The target is an ABC transporter related protein from Actinomycetes.

Target sequence: MRRDGRPAAVCEGLVRIHTARSGPVHALRGIDVVIPAGRLTAITGPSGSGKTSLLRILAALDRPTAGSAEVAGHVLDELSARRLRAVRRRHIGYVFARPNANLQPHLTGREHLDLAARYRGTGRAEAREQGDALLDLLGLTHRAGSLPGRLSGGEQQRLAFAQAMVGRPALVVADEPTSELDSATTVELLAGVAELTRSGTTVVMATHDRLAADAADQVVHLRSGTVAHEEVAGRRLAVVDGSGRVQLPEAALQRFPGRRVLIEETADGVLLRDPS

Starting binder sequence: DKKEFMREFLKNFFGLSEEEINKIFDAFSSGPSAFLSFLENSDFLDDDIIEAILLFFKLYDGDFFDKDD

Every structure and outcome here is computed, so predictions rather than laboratory assays decide how each candidate fares.

The first candidate changes the binder's E to Y at position 8, in helix 1, and F to Q at position 44, in a loop. E8 only grazes target N100, while F44 makes a backbone hydrogen bond to target R85. Predicted affinity decreases sharply, and the binder cannot be placed reliably on the target. Neither substitution can be blamed individually, and the starting design remains the parent sequence.

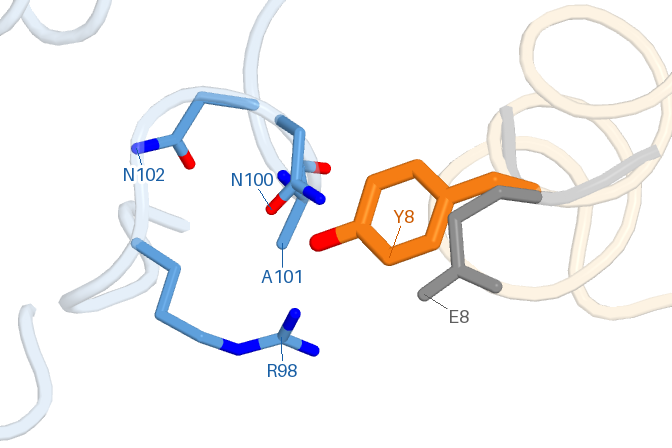
E to Y at position 8, overlaid on the parent's pose, with the old side chain gray, the new one orange, and target R98, N100, A101 and N102 blue. The close-ups each come from a single predicted structure, whose polar contacts are dashed; the text follows the consensus of the predictions, so the two can differ.

Next come F to W at position 5, where the helix 1 phenylalanine rests against target P105, and G to Q at position 15, a loop site that brushes target R85. This pair is predicted to weaken binding greatly and is dropped. No dependable pose emerges. The larger tryptophan might crowd the proline, but its effect is not isolated.

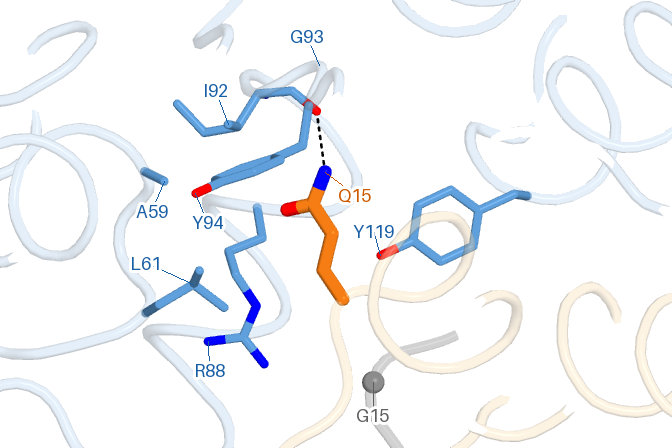
G to Q at position 15, with target residues including L61, R88, Y94 and Y119.

In helix 4, I to E at position 49 replaces a hydrophobic side chain lying against target R85 and R89. The substitution is expected to enhance affinity, and this candidate becomes the parent sequence. The glutamate forms a salt bridge with R85 while packing against target R89 and Y119. It probably suits this site because its methylene groups preserve packing while its carboxylate complements the arginines' positive charge.

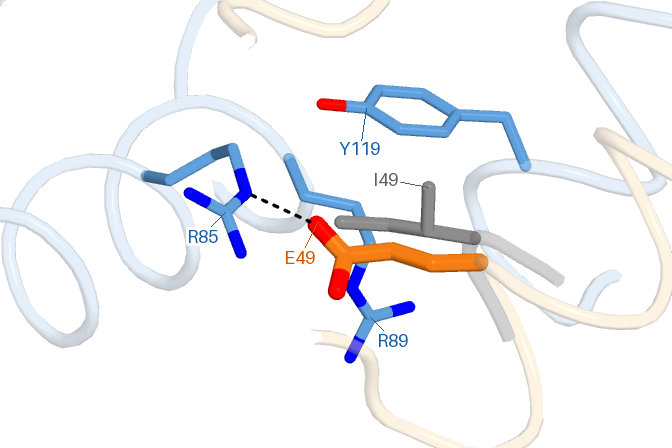
I to E at position 49, beside target R85, R89 and Y119.

Farther along that helix, L to G at position 59 removes a side chain that contacts target L107 and E111. The candidate underperforms in silico and is set aside. Glycine scarcely reaches target H106 and L107. Binder L55 shifts from target R118 to D114, and binder D48 and F56 lose their packing against target R89 and L107, respectively. Lost bulk and glycine's flexibility may together loosen the helix.

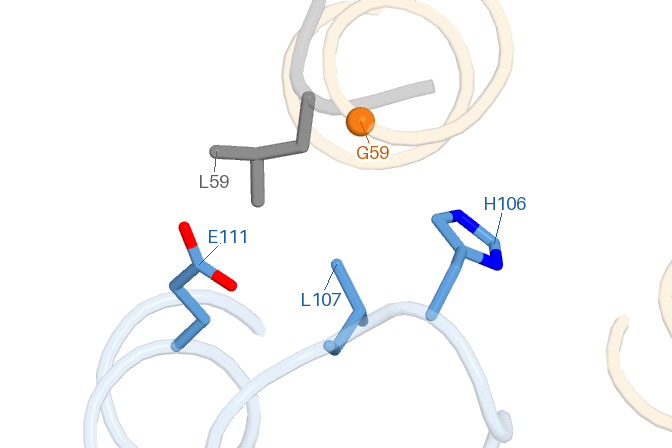
L to G at position 59, with target H106, L107 and E111.

The next candidate combines L to R at position 16, a loop residue touching target R85, with L to F at position 55, which sits in helix 4 against target L115 and R118. Predicted affinity falls steeply, so neither is kept. With no trustworthy pose, the cause is uncertain: repulsion between arginines and crowding by the aromatic ring are both plausible.

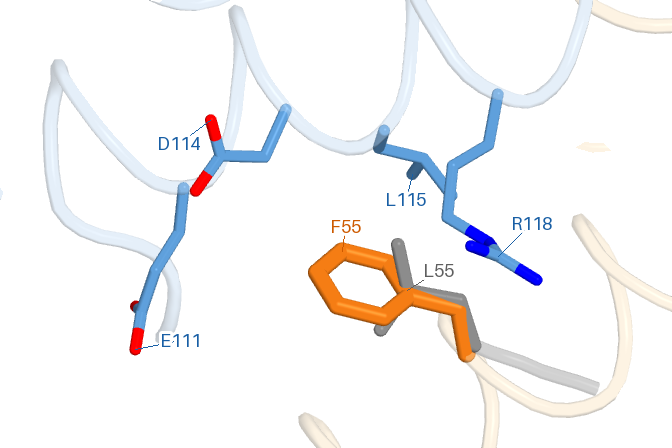
L to F at position 55, with target E111, D114, L115 and R118.

Back in helix 1, F to M at position 5 replaces a residue that, in the parent sequence, contacts target P105 and makes a backbone hydrogen bond to target Q104. Predicted affinity is essentially unchanged, and the parent stays. Methionine still covers P105, suggesting that a flexible hydrophobic group can stand in for the ring. Binder F14 gains a backbone hydrogen bond to target Y119, while the Q104 bond, binder E51's salt bridge to target R118 and binder F56's contact with target L107 disappear.

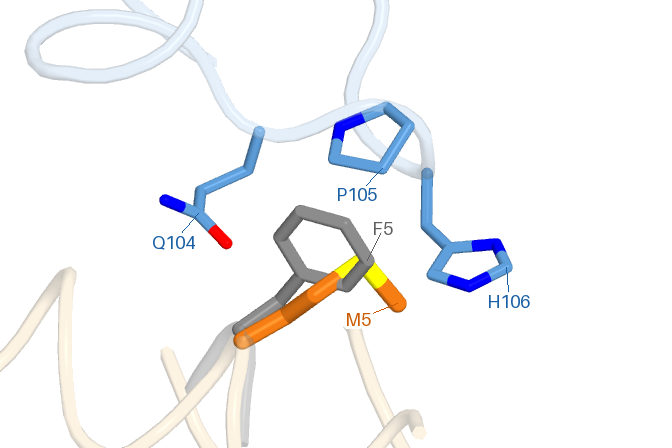
F to M at position 5, near target Q104, P105 and H106.

D to N at position 43 alters a loop residue with a backbone hydrogen bond to target R82. It comes with L to V at position 59, the leucine against target L107 and E111. Together they are expected to reduce affinity severely and are discarded. There is no reliable pose to inspect, though a shorter side chain at 59 could lose packing, as glycine does.

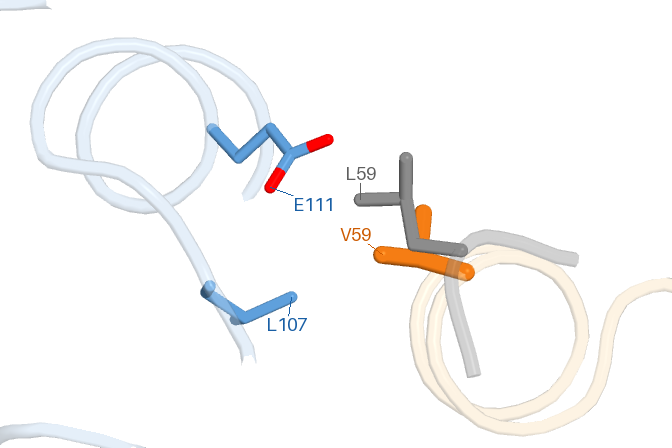
L to V at position 59, with target L107 and E111.

Two helix 1 substitutions follow: N to F at position 12, which lies against target F96, and F to I at position 14, which lies against target Y119. The candidate falls far behind the parent sequence in silico and is not retained. Its placement is too uncertain to show whether adding one ring or removing the other matters more.

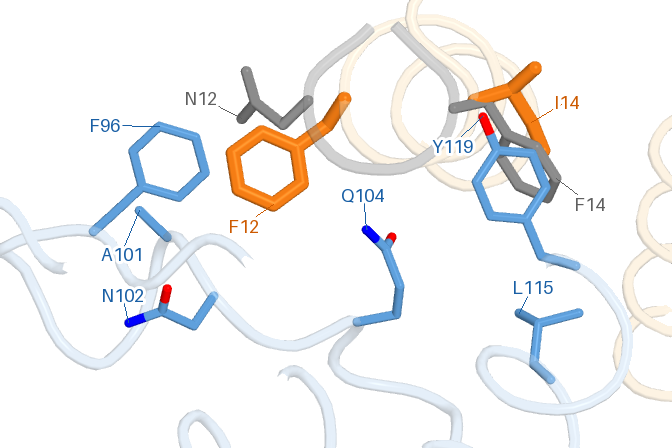
N to F at position 12 and F to I at position 14, with target residues including F96, A101, L115 and Y119.

Another pair is F to Q at position 13 and A to L at position 52. In helix 1, F13 nestles among target A116, Y119 and Q163, while A52 in helix 4 meets target R118 and Y119. Binding is predicted to weaken greatly, and the parent sequence stands. No convincing complex forms in the prediction. Glutamine may give up aromatic packing, or leucine may overfill a space suited to alanine.

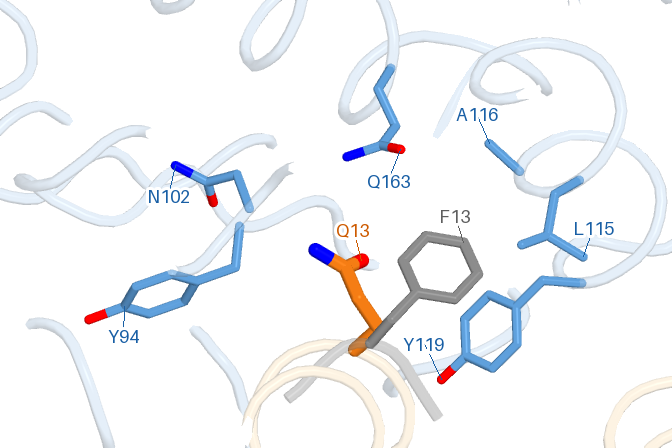
F to Q at position 13, with target residues including A116, Y119 and Q163.

L to N at position 16 changes the loop leucine beside target R85, and E to R at position 51 changes a helix 4 residue that packs and forms a salt bridge with target R118. A large decrease in predicted affinity rules this candidate out, and its pose is unresolved. Reversing the charge beside R118 could be repulsive, although the loss of binder L16 is also a suspect.

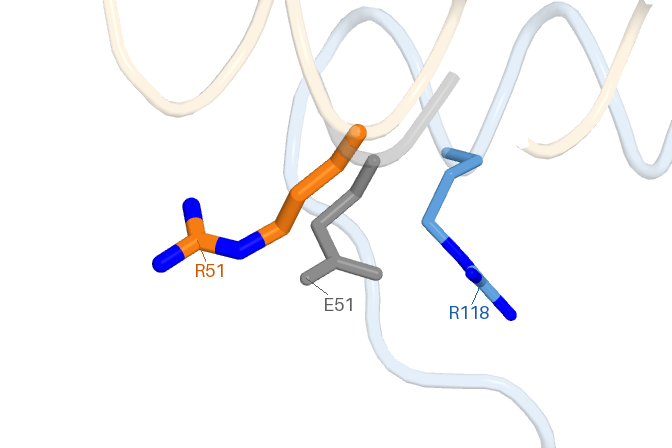
E to R at position 51, beside target R118.

G to Q at position 15 returns, now with E to S at position 51. The glycine only skims target R85 and R88, and the glutamate pairs with target R118. This combination is predicted to strengthen binding and becomes the parent sequence. Q15 hydrogen bonds to target R88, S51 packs against and hydrogen bonds to R118, and binder F9 gains contact with target L103. Neutral polar groups seem able to serve both arginines, though neither substitution can take sole credit. The result also casts suspicion on tryptophan 5 in the earlier pairing.

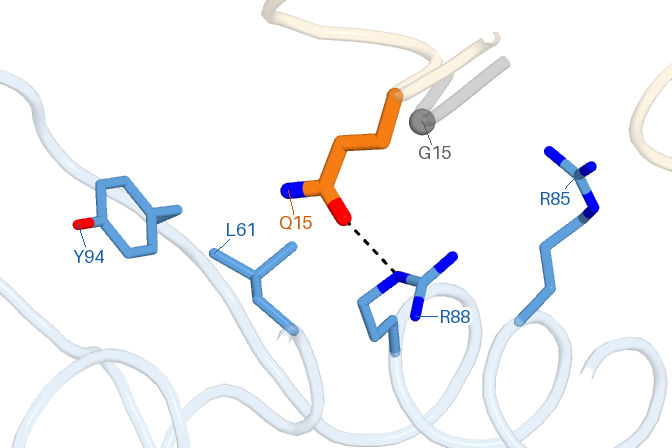
G to Q at position 15, with target L61, R85, R88 and Y94.

E to D at position 49 shortens the acid that lies against target R85 and R89 and forms a salt bridge with R85. Predicted affinity decreases, so glutamate stays. Aspartate pairs with R89 instead and loses the packing, while binder F9 loses contact with target L103 and H112. Charge alone appears insufficient here, and glutamate's extra methylene probably supplies useful reach.

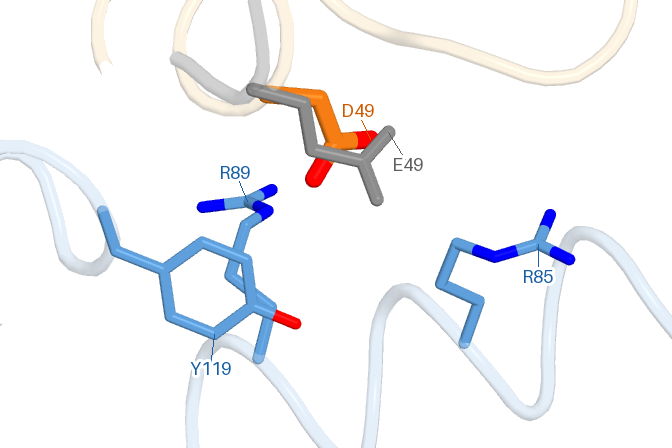
E to D at position 49, with target R85, R89 and Y119.

Helix 4 next receives L to Q at position 55, which contacts target L115 and R118, and Y to Q at position 60, which contacts target H106. The pair is expected to reduce affinity and is left behind. Q55 keeps the same neighbors, and Q60 moves to target Q104, packing against it and forming a hydrogen bond. Polar amides may be poor replacements for the nonpolar surface lost at either site.

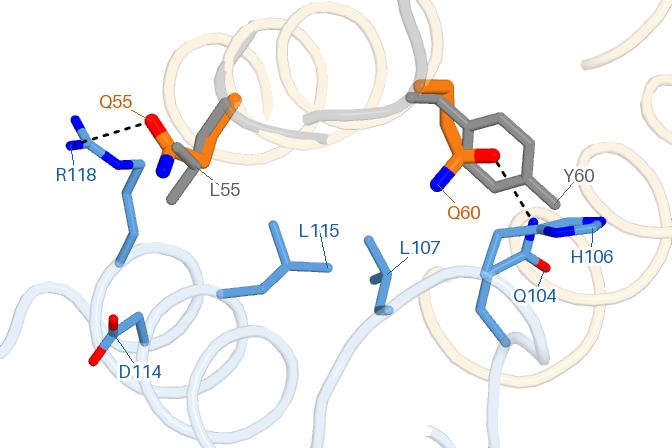
L to Q at position 55 and Y to Q at position 60, with target residues including Q104, H106, L115 and R118.

M to H at position 6, in helix 1, is paired with F to Q at position 44. The methionine has only glancing contact with target Q104, as the phenylalanine now does with target R82 and R85. This candidate underperforms the parent sequence in silico and is dropped. Yet H6 hydrogen bonds to Q104, Q44 makes a backbone hydrogen bond to R85, and binder F9 gains contact with target N102. These contacts do not explain the decline.

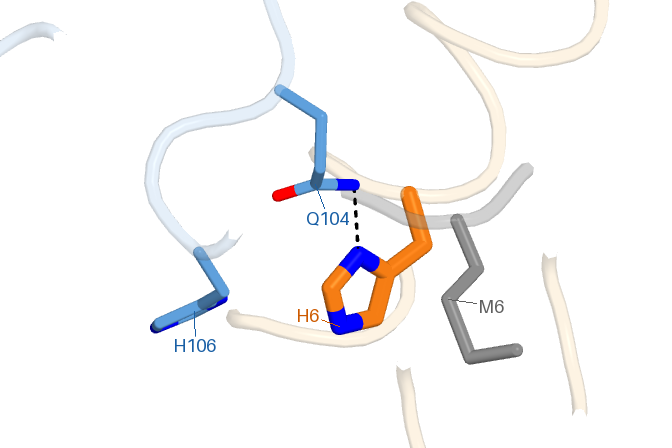
M to H at position 6, near target Q104 and H106.

E to R at position 8 reverses the charge of a residue with no consistent target contact in the parent sequence. Predicted affinity stays about level, and the candidate is not adopted. The arginine reaches the backbone of target N100 with a hydrogen bond, which apparently adds little by itself.

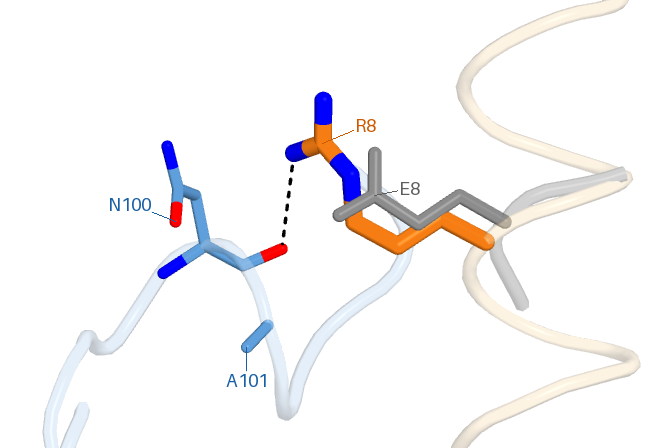
E to R at position 8, with target N100 and A101.

In helix 5, D to A at position 63 removes an acid that also lacks a steady partner on the target. The candidate roughly matches the parent sequence in silico, so the parent is retained. Alanine makes no lasting contact either, consistent with a position outside the interface.

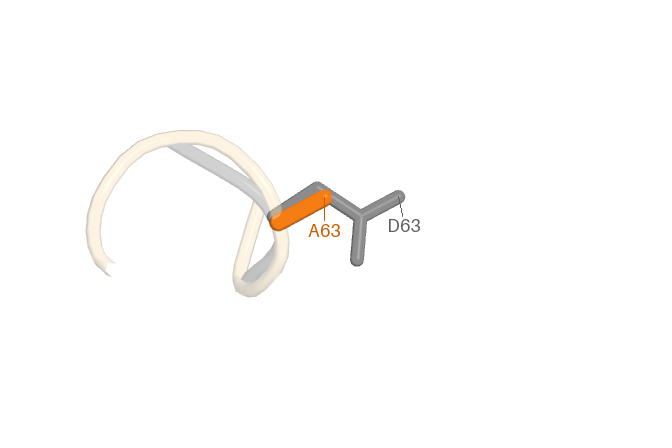
D to A at position 63, with no target residue close enough to draw.

E to R at position 8 is tried again, alongside Y to I at position 60. The glutamate has no regular target partner, and the tyrosine leans on target H106. Predicted affinity increases, and both substitutions are kept. R8 again hydrogen bonds to the backbone of target N100, while I60 packs against target Q104, H106 and L107. Because R8 alone makes little difference, isoleucine is the likely source of the gain, perhaps with help from R8. Its compact, nonpolar shape may fit this patch better than tyrosine does.

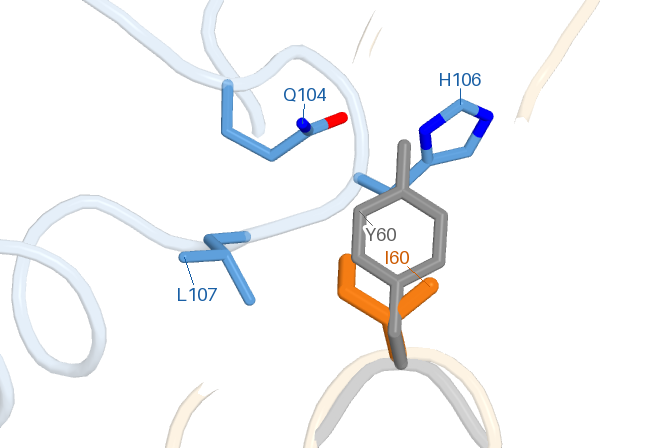
Y to I at position 60, with target Q104, H106 and L107.

That candidate is the best overall and is predicted to bind far more strongly than the starting design. It carries E to R at position 8, G to Q at position 15, I to E at position 49, E to S at position 51 and Y to I at position 60.

Final binder sequence: DKKEFMRRFLKNFFQLSEEEINKIFDAFSSGPSAFLSFLENSDFLDDDEISAILLFFKLIDGDFFDKDD

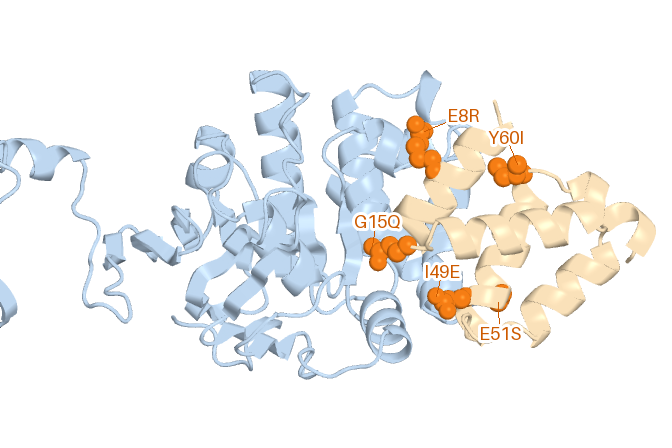
The final complex, with the target pale blue, the binder pale orange and the side chains that differ from the start as orange spheres.

For this target, the predictions favor a binder with a hydrophobic face on helices 1 and 4, bordered by acidic and polar groups. In helix 1, F5 covers target P105, where methionine also serves, and F9, F13 and F14 cover the surface around target L103, L115 and Y119. Helix 4 contributes a small A52 against target R118 and Y119, followed by nonpolar L55, F56, L59 and I60 along target L115, L107 and H106.

The target's arginines call for complementary partners. Glutamate is favored over isoleucine or aspartate at binder position 49, where it joins binder E20 in pairing with target R85, while binder D46 and D48 pair with target R89. Glutamine at 15 and serine at 51 are favored together, offering hydrogen bonds to target R88 and R118.

The predictions argue against shortening the acid at 49 or stripping the side chain from 59. More tentatively, since the evidence comes from paired substitutions, they discourage extra bulk at 5, 52 and 55, polar replacements at 13 and 55, loss of the ring at 14, and arginine at 16 or 51, facing the target's own positive charges.